# Designing a minibinder for a universal stress protein from Aurantimicrobium

The binder covers a long, mostly helical surface on its target, a universal stress protein from Aurantimicrobium. Leucines, isoleucines and aromatic rings make much of this surface hydrophobic, while acidic side chains and loop backbones offer polar partners.

Target sequence: MPDDFIPLTLPPQTRMIWQDLVATIDASIHTLHNGVPDPLWWGSARVAYDAQVEDIISELRQAKWEILAALEHPG

Starting binder sequence: PPPPPPPPSPSREQLERLLRILVRLGARLTRAARRIRRALPDPRDDRAARRAPKSLYDVIRELLRALRRTRRQLA

Predicted complex (target, then binder):
Amino acid sequence: MPDDFIPLTLPPQTRMIWQDLVATIDASIHTLHNGVPDPLWWGSARVAYDAQVEDIISELRQAKWEILAALEHPG
Amino acid sequence: PPPPPPPPSPSREQLERLLRILVRLGARLTRAARRIRRALPDPRDDRAARRAPKSLYDVIRELLRALRRTRRQLA
Repeated sequence: MPDDFIPLTLPPQTRMIWQDLVATIDASIHTLHNGVPDPLWWGSARVAYDAQVEDIISELRQAKWEILAALEHPG
Repeated sequence: PPPPPPPPSPSREQLERLLRILVRLGARLTRAARRIRRALPDPRDDRAARRAPKSLYDVIRELLRALRRTRRQLA
């Protein structure tokens, strides 16, 4: 039975878990990118909110990139 | 016969790198959620909740839930 083997790379089930997380990160980036607050909300509070959204998107994109790179390079 | 020791393998280094990314992202999102919870309008106003886009806080909460699920599946 192949279940007895110790793989040299991540098992397929484990790779799927990480790929599923990447898909969730992507979905969150899309939700944030497409979510537009009420246009009547403006001023310094709105500017701060927009900056936080961009900061989170940037961190999510970096995390996604790092995960995919780690999945691509098993070493 | 006794099981062999796990090989010094790329999959172990790969998983460790992935877990470090997961922990780092979780810590950043947790700090962001705490900061944002205190700054955002009260989402319990039903009118505002129906008209507002999905809040940054809600997205971060969903991401943190996904990260915890991922850790659980890998344990």

The binder has 75 residues and meets the target with two helices. Each mutant is made from the baseline, the best design up to that point, and compared with it. All structures and outcomes here come from computational predictions assessed at the interface, and none is measured.

## 1. p.Arg17Leu + p.Ala66Pro + p.Leu67Phe

With p.Arg17Leu + p.Ala66Pro + p.Leu67Phe, predicted binding is far weaker. In the baseline, binder Arg17 in helix 1 hydrogen-bonds to the backbone of target His73, which a leucine side chain cannot do. In helix 2, Ala66 grazes target Leu21 and Thr24, and Leu67 rests against target Leu21. Proline may also disrupt that helix, but the mutant cannot be placed reliably and no single cause is isolated.

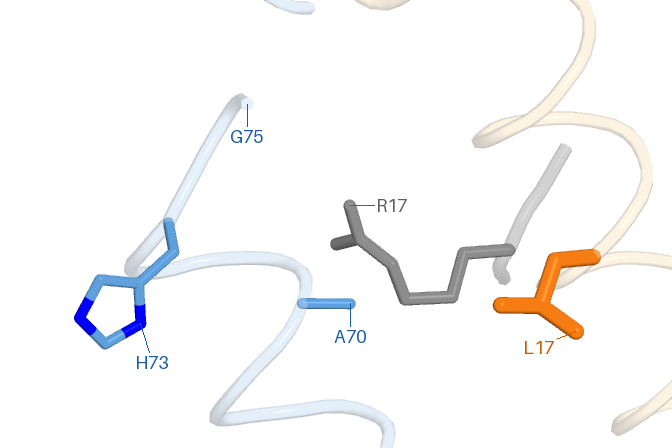
Binder p.Arg17Leu is overlaid on the baseline pose near target Ala70 and His73, with the old side chain gray, the new one orange and target residues blue. In every panel, a dashed line is a polar contact in that particular model; the text counts only contacts that most of the models share.

## 2. p.Leu18Glu

Predicted affinity falls sharply with p.Leu18Glu. Binder Leu18, in helix 1, sits against a hydrophobic patch formed by target Trp18, Ile67 and Ala70. The mutant's position is uncertain, but burying a charged carboxylate in this patch would probably be costly.

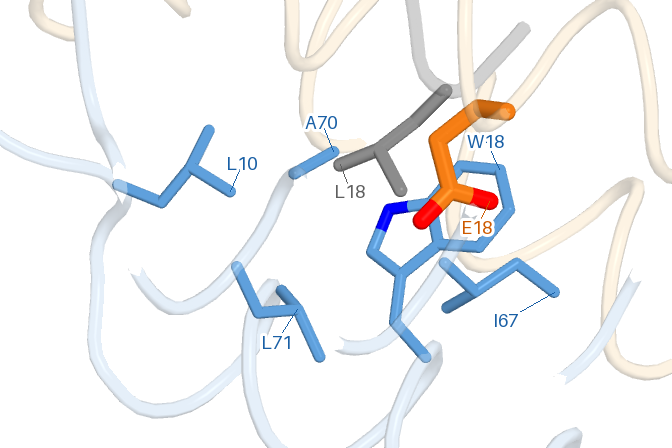
Binder p.Leu18Glu is overlaid on the baseline pose among target Trp18, Ile67 and Ala70.

## 3. p.Gln14His + p.Leu18Ile + p.Leu56Met

The p.Gln14His + p.Leu18Ile + p.Leu56Met mutant is expected to be a much weaker binder. Binder Gln14, a turn from Leu18, hydrogen-bonds to the backbone of target Ala70 and Leu71, and histidine may not reproduce that geometry. Leu56 in helix 2 nestles among target Leu32, Tyr49, Gln52, Val53 and Ile56. Every substitution alters a well-engaged side chain, and no dependable complex emerges to tell them apart.

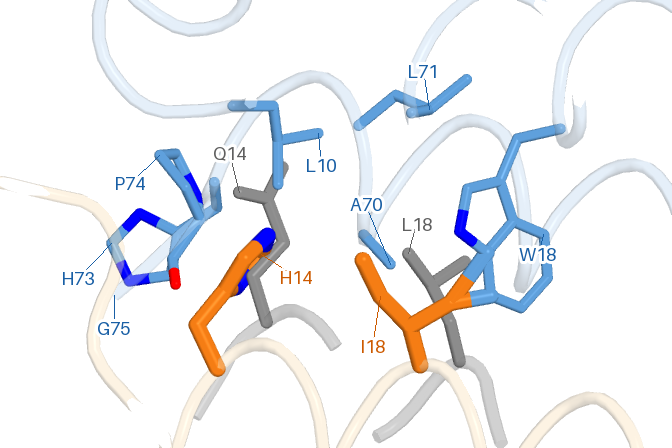
Binder p.Gln14His + p.Leu18Ile is shown with target Trp18, Ala70, Leu71 and Pro74.

## 4. p.Leu74Tyr

The predicted effect of p.Leu74Tyr is strongly negative. At the end of helix 2, binder Leu74 lies against target Ile17 and Trp18. Tyrosine keeps Trp18 but trades Ile17 for Thr14, suggesting that its larger, polar-tipped ring fits the site poorly. Elsewhere, binder Arg51 gains a salt bridge to target Asp38 and binder Thr70 reaches target Trp18, but these do not compensate.

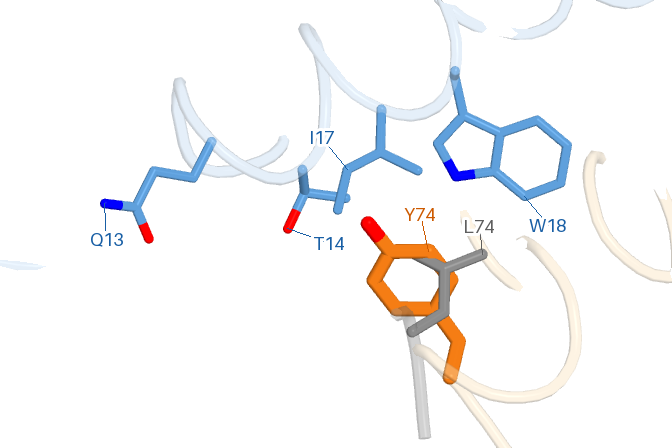
Binder p.Leu74Tyr is shown with target Thr14, Ile17 and Trp18.

## 5. p.Arg24His + p.Ile60Gln + p.Leu67Val

Predicted affinity is far lower for p.Arg24His + p.Ile60Gln + p.Leu67Val. Binder Arg24 in helix 1 forms a salt bridge with target Glu66, which a shorter, mostly neutral histidine is unlikely to keep. In helix 2, glutamine puts a polar group where Ile60 meets target Ile56, and valine has less reach toward target Leu21. Any of these could contribute, and the mutant's contacts are unresolved.

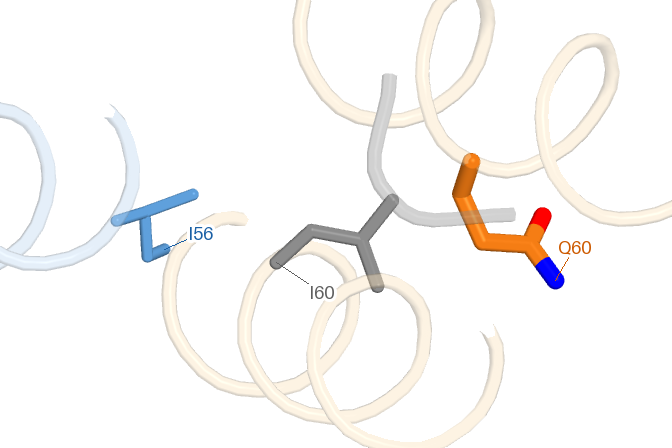
Binder p.Ile60Gln is shown beside target Ile56.

## 6. p.Leu18Ile

On its own, p.Leu18Ile makes predicted binding much weaker. Isoleucine is as large and hydrophobic as leucine but branches closer to the backbone. Although the mutant has no trustworthy placement, this result and the glutamate one suggest that target Trp18, Ile67 and Ala70 select for shape as well as hydrophobicity. This substitution alone could account for the loss in mutant 3.

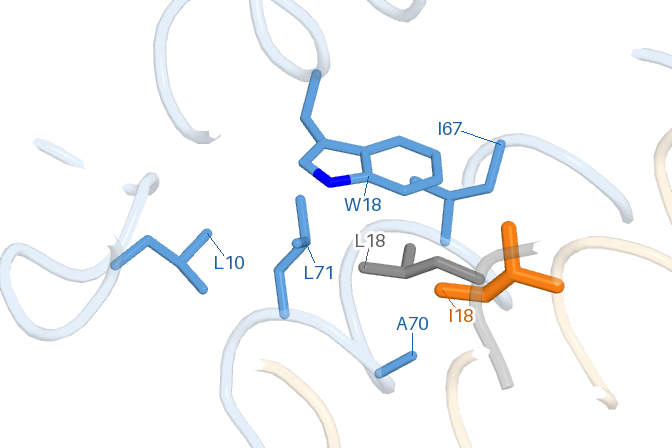
Binder p.Leu18Ile is shown among target Trp18, Ile67, Ala70 and Leu71.

## 7. p.Ser9Arg + p.Leu22Lys + p.Pro53Leu

Predicted affinity falls with p.Ser9Arg + p.Leu22Lys + p.Pro53Leu. Binder position 9, in a loop, makes no lasting contact in either form. In helix 1, Leu22 leans on target Trp18, whereas lysine only brushes it, and binder Leu15 and Leu19 lose that ring too. In helix 2, Pro53 meets target Gly35, while leucine just skims target Tyr49. Looser packing around Trp18 is a plausible cause, though not an isolated one.

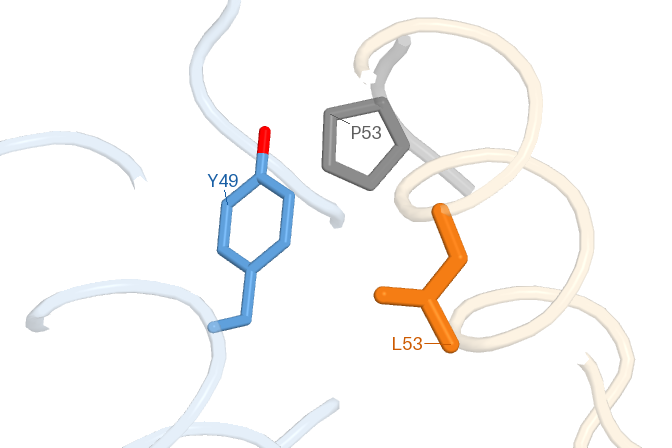
Binder p.Pro53Leu is shown near target Tyr49, with the old binder overlaid on the new pose.

## 8. p.Leu63Phe

The p.Leu63Phe mutant is expected to be a far weaker binder. Binder Leu63, in helix 2, fits between target Ile25, Ser28 and Leu60. Phenylalanine is also hydrophobic, so the likely problem is a rigid ring too bulky for the space, though there is no reliable mutant complex to confirm it.

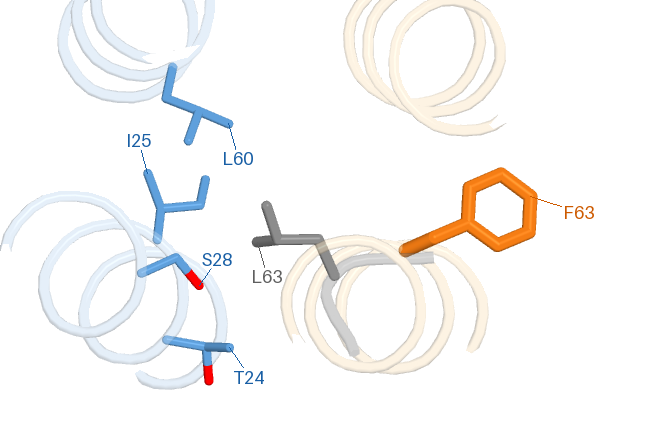
Binder p.Leu63Phe is overlaid on the baseline pose among target Ile25, Ser28 and Leu60.

## 9. p.Arg17His + p.Val59Ser + p.Leu74Ile

For p.Arg17His + p.Val59Ser + p.Leu74Ile, the predicted effect is strongly negative. The mutant's orientation is unclear, so only the old contacts offer clues. Histidine may fall short of the target His73 backbone, serine removes nonpolar surface where helix 2 meets target Ser28 and Leu32, and isoleucine presents a different shape to target Ile17 and Trp18.

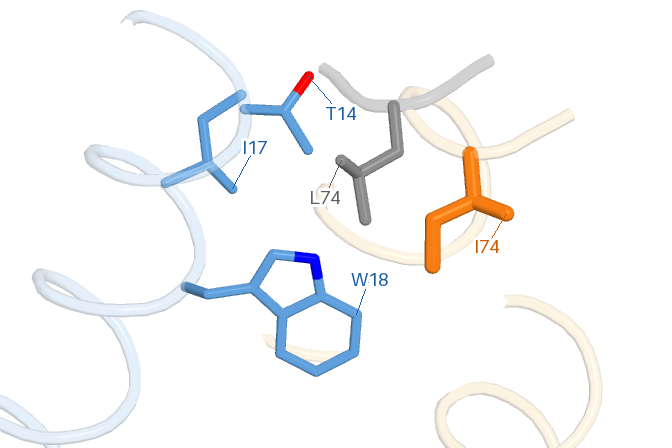
Binder p.Leu74Ile is shown with target Thr14, Ile17 and Trp18.

## 10. p.Leu22Ala

Predicted affinity is about the same with p.Leu22Ala, and the substitution is not kept. Alanine still touches target Trp18, as leucine does. Binder Leu18, Leu63 and Thr70 also gain contacts with target Leu71, Thr24 and Trp18, respectively. Position 22 apparently does not need a large side chain, so any harm from lysine there may reflect its charge or length.

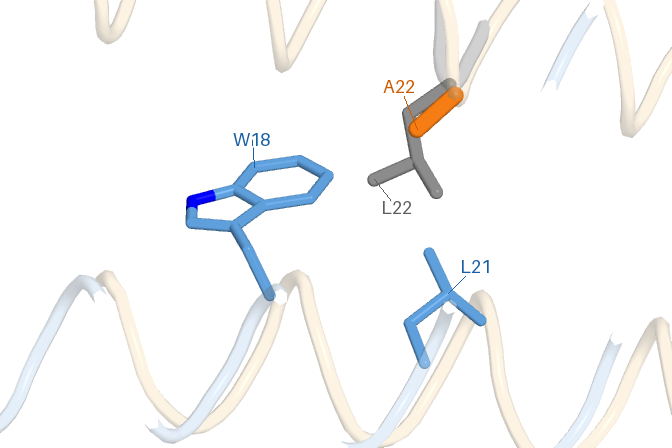
Binder p.Leu22Ala is shown beside target Trp18 and Leu21.

## 11. p.Arg24Ile + p.Ile36Leu + p.Arg69Glu

Predicted binding is much weaker with p.Arg24Ile + p.Ile36Leu + p.Arg69Glu. Binder Ile36 in helix 1 only grazes target Gln52, and Arg69 in helix 2 has no regular partner on the target. Isoleucine cannot replace the salt bridge from binder Arg24 to target Glu66. As in mutant 5, that loss is a reasonable suspect, but it comes with other changes and without a clear bound structure.

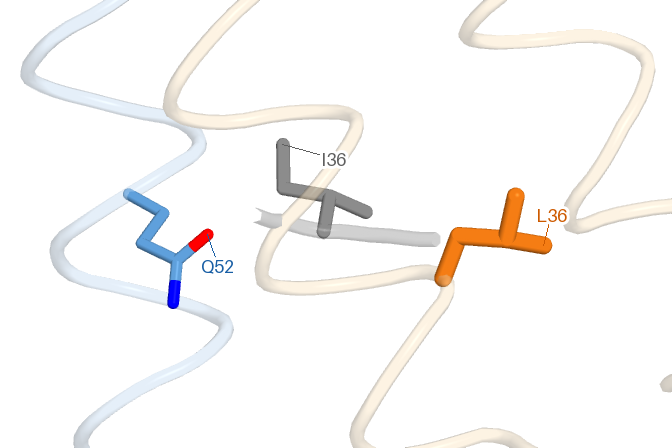
Binder p.Ile36Leu is overlaid on the baseline pose beside target Gln52.

## 12. p.Ile36Phe + p.Val59Leu + p.Leu63Val

With p.Ile36Phe + p.Val59Leu + p.Leu63Val, predicted affinity falls steeply. The binder gains bulk at position 36, near target Gln52, and at position 59, against target Ser28 and Leu32. Position 63 loses reach toward target Ile25 and Leu60. All remain hydrophobic, which points to a mismatch in shape, although the new contacts cannot be established.

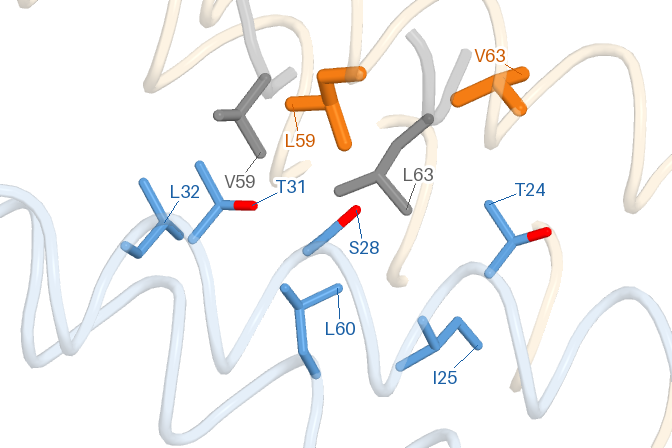
Binder p.Val59Leu + p.Leu63Val is overlaid on the baseline pose near target Ile25, Ser28, Leu32 and Leu60.

## 13. p.Glu13Asn + p.Gln14Met + p.Ile21Lys

The p.Glu13Asn + p.Gln14Met + p.Ile21Lys mutant is expected to be a far weaker binder. All three sites lie in helix 1, with position 13 making no persistent contact before or after. Methionine keeps the packing of Gln14 against target Leu10, Ala70 and Pro74 but loses its hydrogen bonds to the target backbone. Binder Lys21 gains a salt bridge with target Glu66 while giving up target Ile67. Binder Ile60 also leaves target Ile56, and the new charge pair seems insufficient to offset these losses.

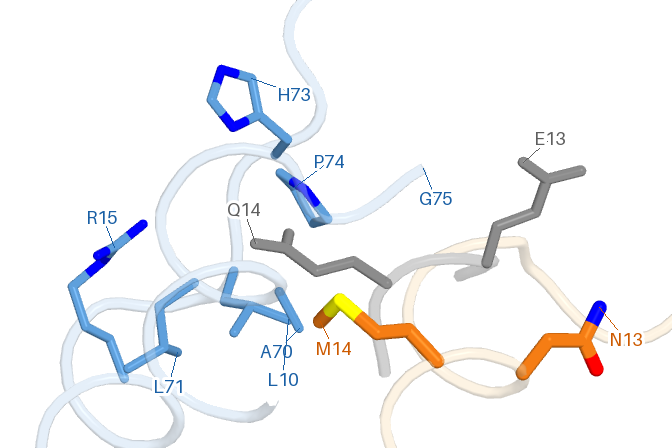
Binder p.Glu13Asn + p.Gln14Met is shown with target Leu10, Ala70, Leu71 and Pro74.

## 14. p.Pro10Arg

Predicted affinity is much lower with p.Pro10Arg. Binder Pro10, at the start of helix 1, makes only glancing contact with target Leu8 and Pro74, and the mutant cannot be positioned with confidence. The contacts do not explain so large an effect. Proline may instead help set the backbone shape where the helix begins.

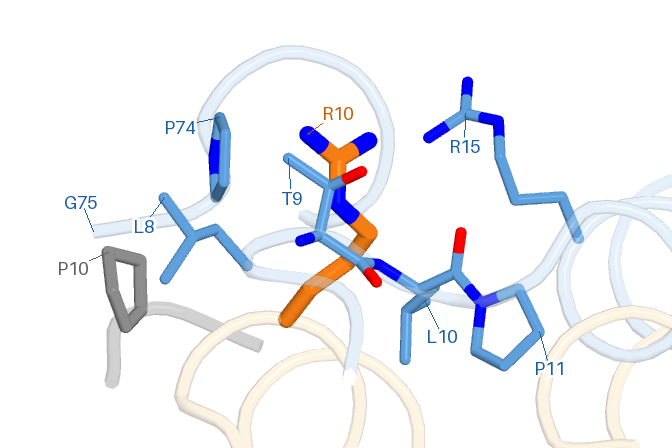
Binder p.Pro10Arg is overlaid on the baseline pose near target Leu8, Arg15 and Pro74.

## 15. p.Leu29Phe

The predicted effect of p.Leu29Phe is negative. Binder Leu29 in helix 1 lightly touches target Ile56, whereas phenylalanine presses against target Leu60, and binder Ala66 now settles against target Thr24. These added contacts do not explain the decline, although accommodating the ring may strain nearby packing.

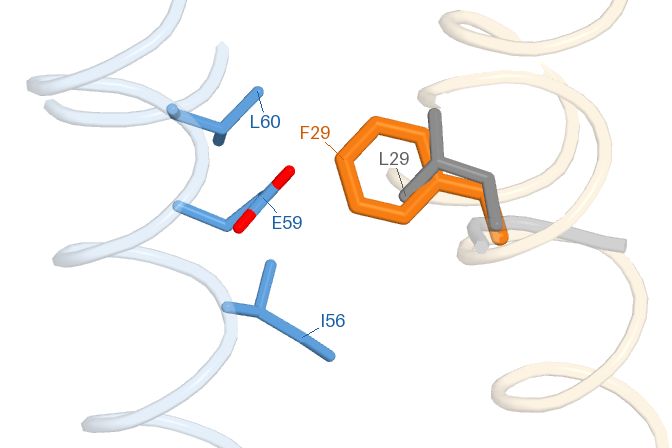
Binder p.Leu29Phe is shown with target Ile56, Glu59 and Leu60.

## 16. p.Leu15Asn + p.Ala52His + p.Gln73Arg

Predicted binding is stronger with p.Leu15Asn + p.Ala52His + p.Gln73Arg, and this mutant replaces the starting design as the baseline. Near the end of helix 2, Arg73 keeps glutamine's contact with target Ile17 and adds a salt bridge to target Asp20. Its long nonpolar stem and positive tip appear to suit those neighbors.

In helix 1, Asn15 gives up leucine's packing against target Trp18 and only brushes target Leu10 and Thr14. Position 52 in helix 2 has no consistent contact as either residue. The salt bridge is the most visible gain, but the improvement belongs to the three substitutions together.

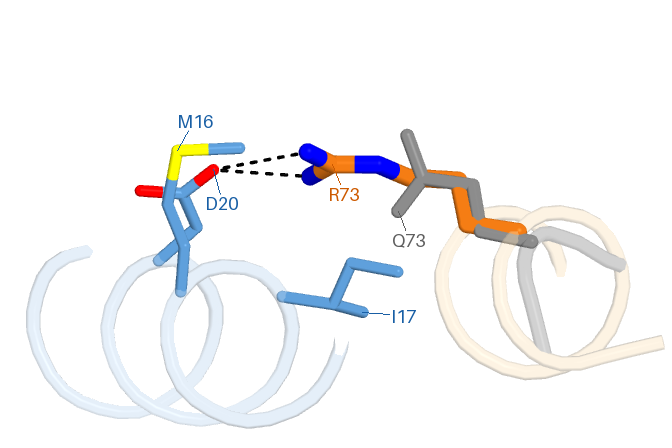
Binder p.Gln73Arg is shown with target Met16, Ile17 and Asp20.

## 17. p.Ala32Asp

Predicted binding is essentially unchanged by p.Ala32Asp, so the baseline keeps alanine. Binder Ala32, in helix 1, hardly reaches target Ile56. Aspartate makes fuller contact but brings its negative charge close to target Glu59, and the repulsion may cancel the benefit of the packing.

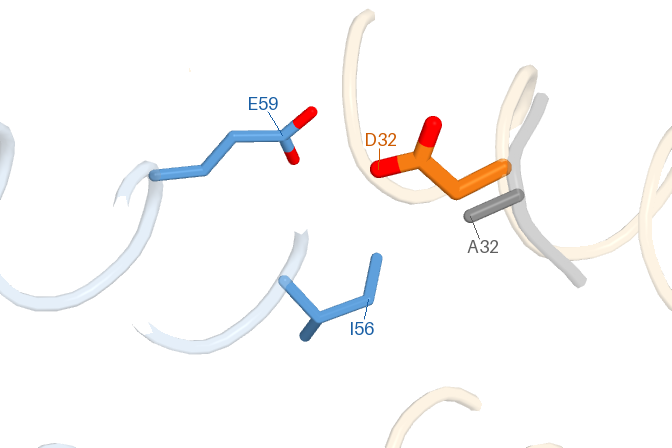
Binder p.Ala32Asp is shown beside target Ile56 and Glu59.

## 18. p.Pro53Phe

Predicted affinity rises with p.Pro53Phe, which is carried into the baseline. Before the change, binder Pro53, early in helix 2, lies against target Trp41 and Tyr49. Phenylalanine rests on target Ala48 and Tyr49, where its broad aromatic face plausibly offers better packing.

The surrounding interface also shifts. Binder Arg35 gains a hydrogen bond to target Gln52, and binder Ala49 and His52 meet target Trp41 and Pro37, respectively. Binder Leu56, Val59 and Leu63 each lose part of their packing, so the gain may reflect the overall repositioning as well as the ring.

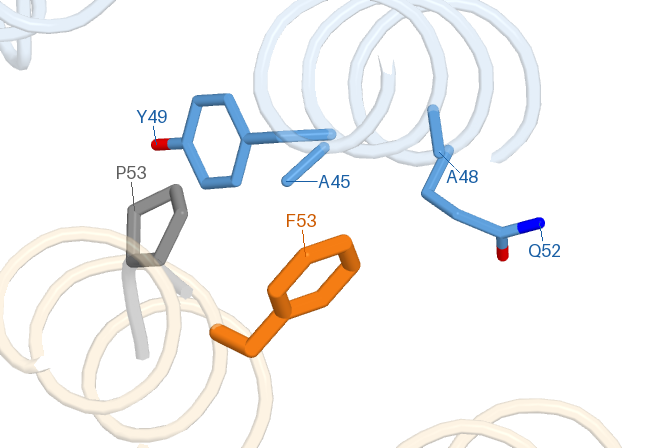
Binder p.Pro53Phe is shown near target Ala48, Tyr49 and Gln52, with the old binder overlaid on the new pose.

## 19. p.Leu74Ala

Predicted affinity falls sharply with p.Leu74Ala, and the baseline retains leucine. Alanine is probably too short to cover target Ile17 and Trp18, though the mutant's placement is uncertain. Together with the tyrosine result, this suggests that the site needs a nonpolar side chain of about leucine's size.

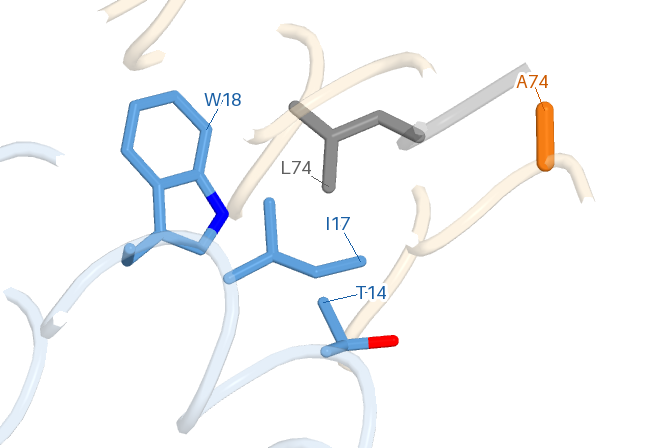
Binder p.Leu74Ala is overlaid on the baseline pose near target Thr14, Ile17 and Trp18.

## The final design and what the target favors

The best design is mutant 18, which carries p.Leu15Asn + p.Ala52His + p.Pro53Phe + p.Gln73Arg. It is expected to be a far stronger binder than the starting design, and its interface is predicted with confidence.

Final binder sequence: PPPPPPPPSPSREQNERLLRILVRLGARLTRAARRIRRALPDPRDDRAARRHFKSLYDVIRELLRALRRTRRRLA

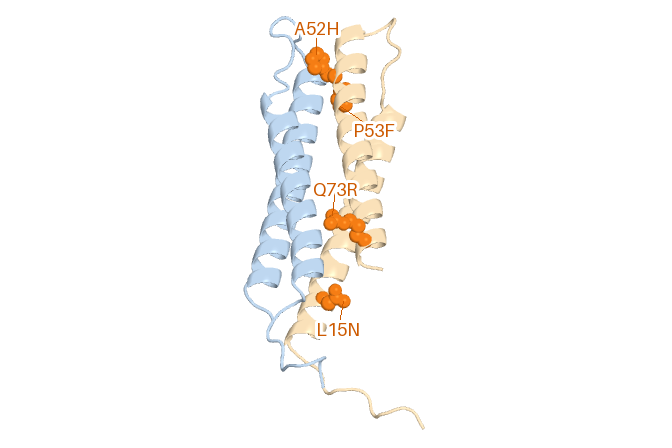
The final complex is shown with the target pale blue, the binder pale orange and the side chains that differ from the start as orange spheres.

The predictions favor closely fitted hydrophobic side chains on both binder helices. The clearest cases are Leu18 against target Trp18, Ile67 and Ala70, Leu63 against target Ser28 and Leu60, and Leu74 against target Ile17 and Trp18. They also favor phenylalanine at binder position 53, beside target Tyr49, and proline at position 10, while position 22 tolerates alanine.

Around this core, the favored design pairs binder Arg24, Arg28 and Arg73 with target Glu66, Glu59 and Asp20, respectively. Binder Gln14 and Arg17 hydrogen-bond to the backbone near the target's C-terminus. Support for these polar residues is less direct, since none is changed alone.

The predictions argue against a charge or a different branching pattern at binder position 18, aromatic bulk at positions 29, 63 and 74, and trimming Leu74 to alanine. On this surface, the fit of a side chain appears to matter more than simply adding contacts.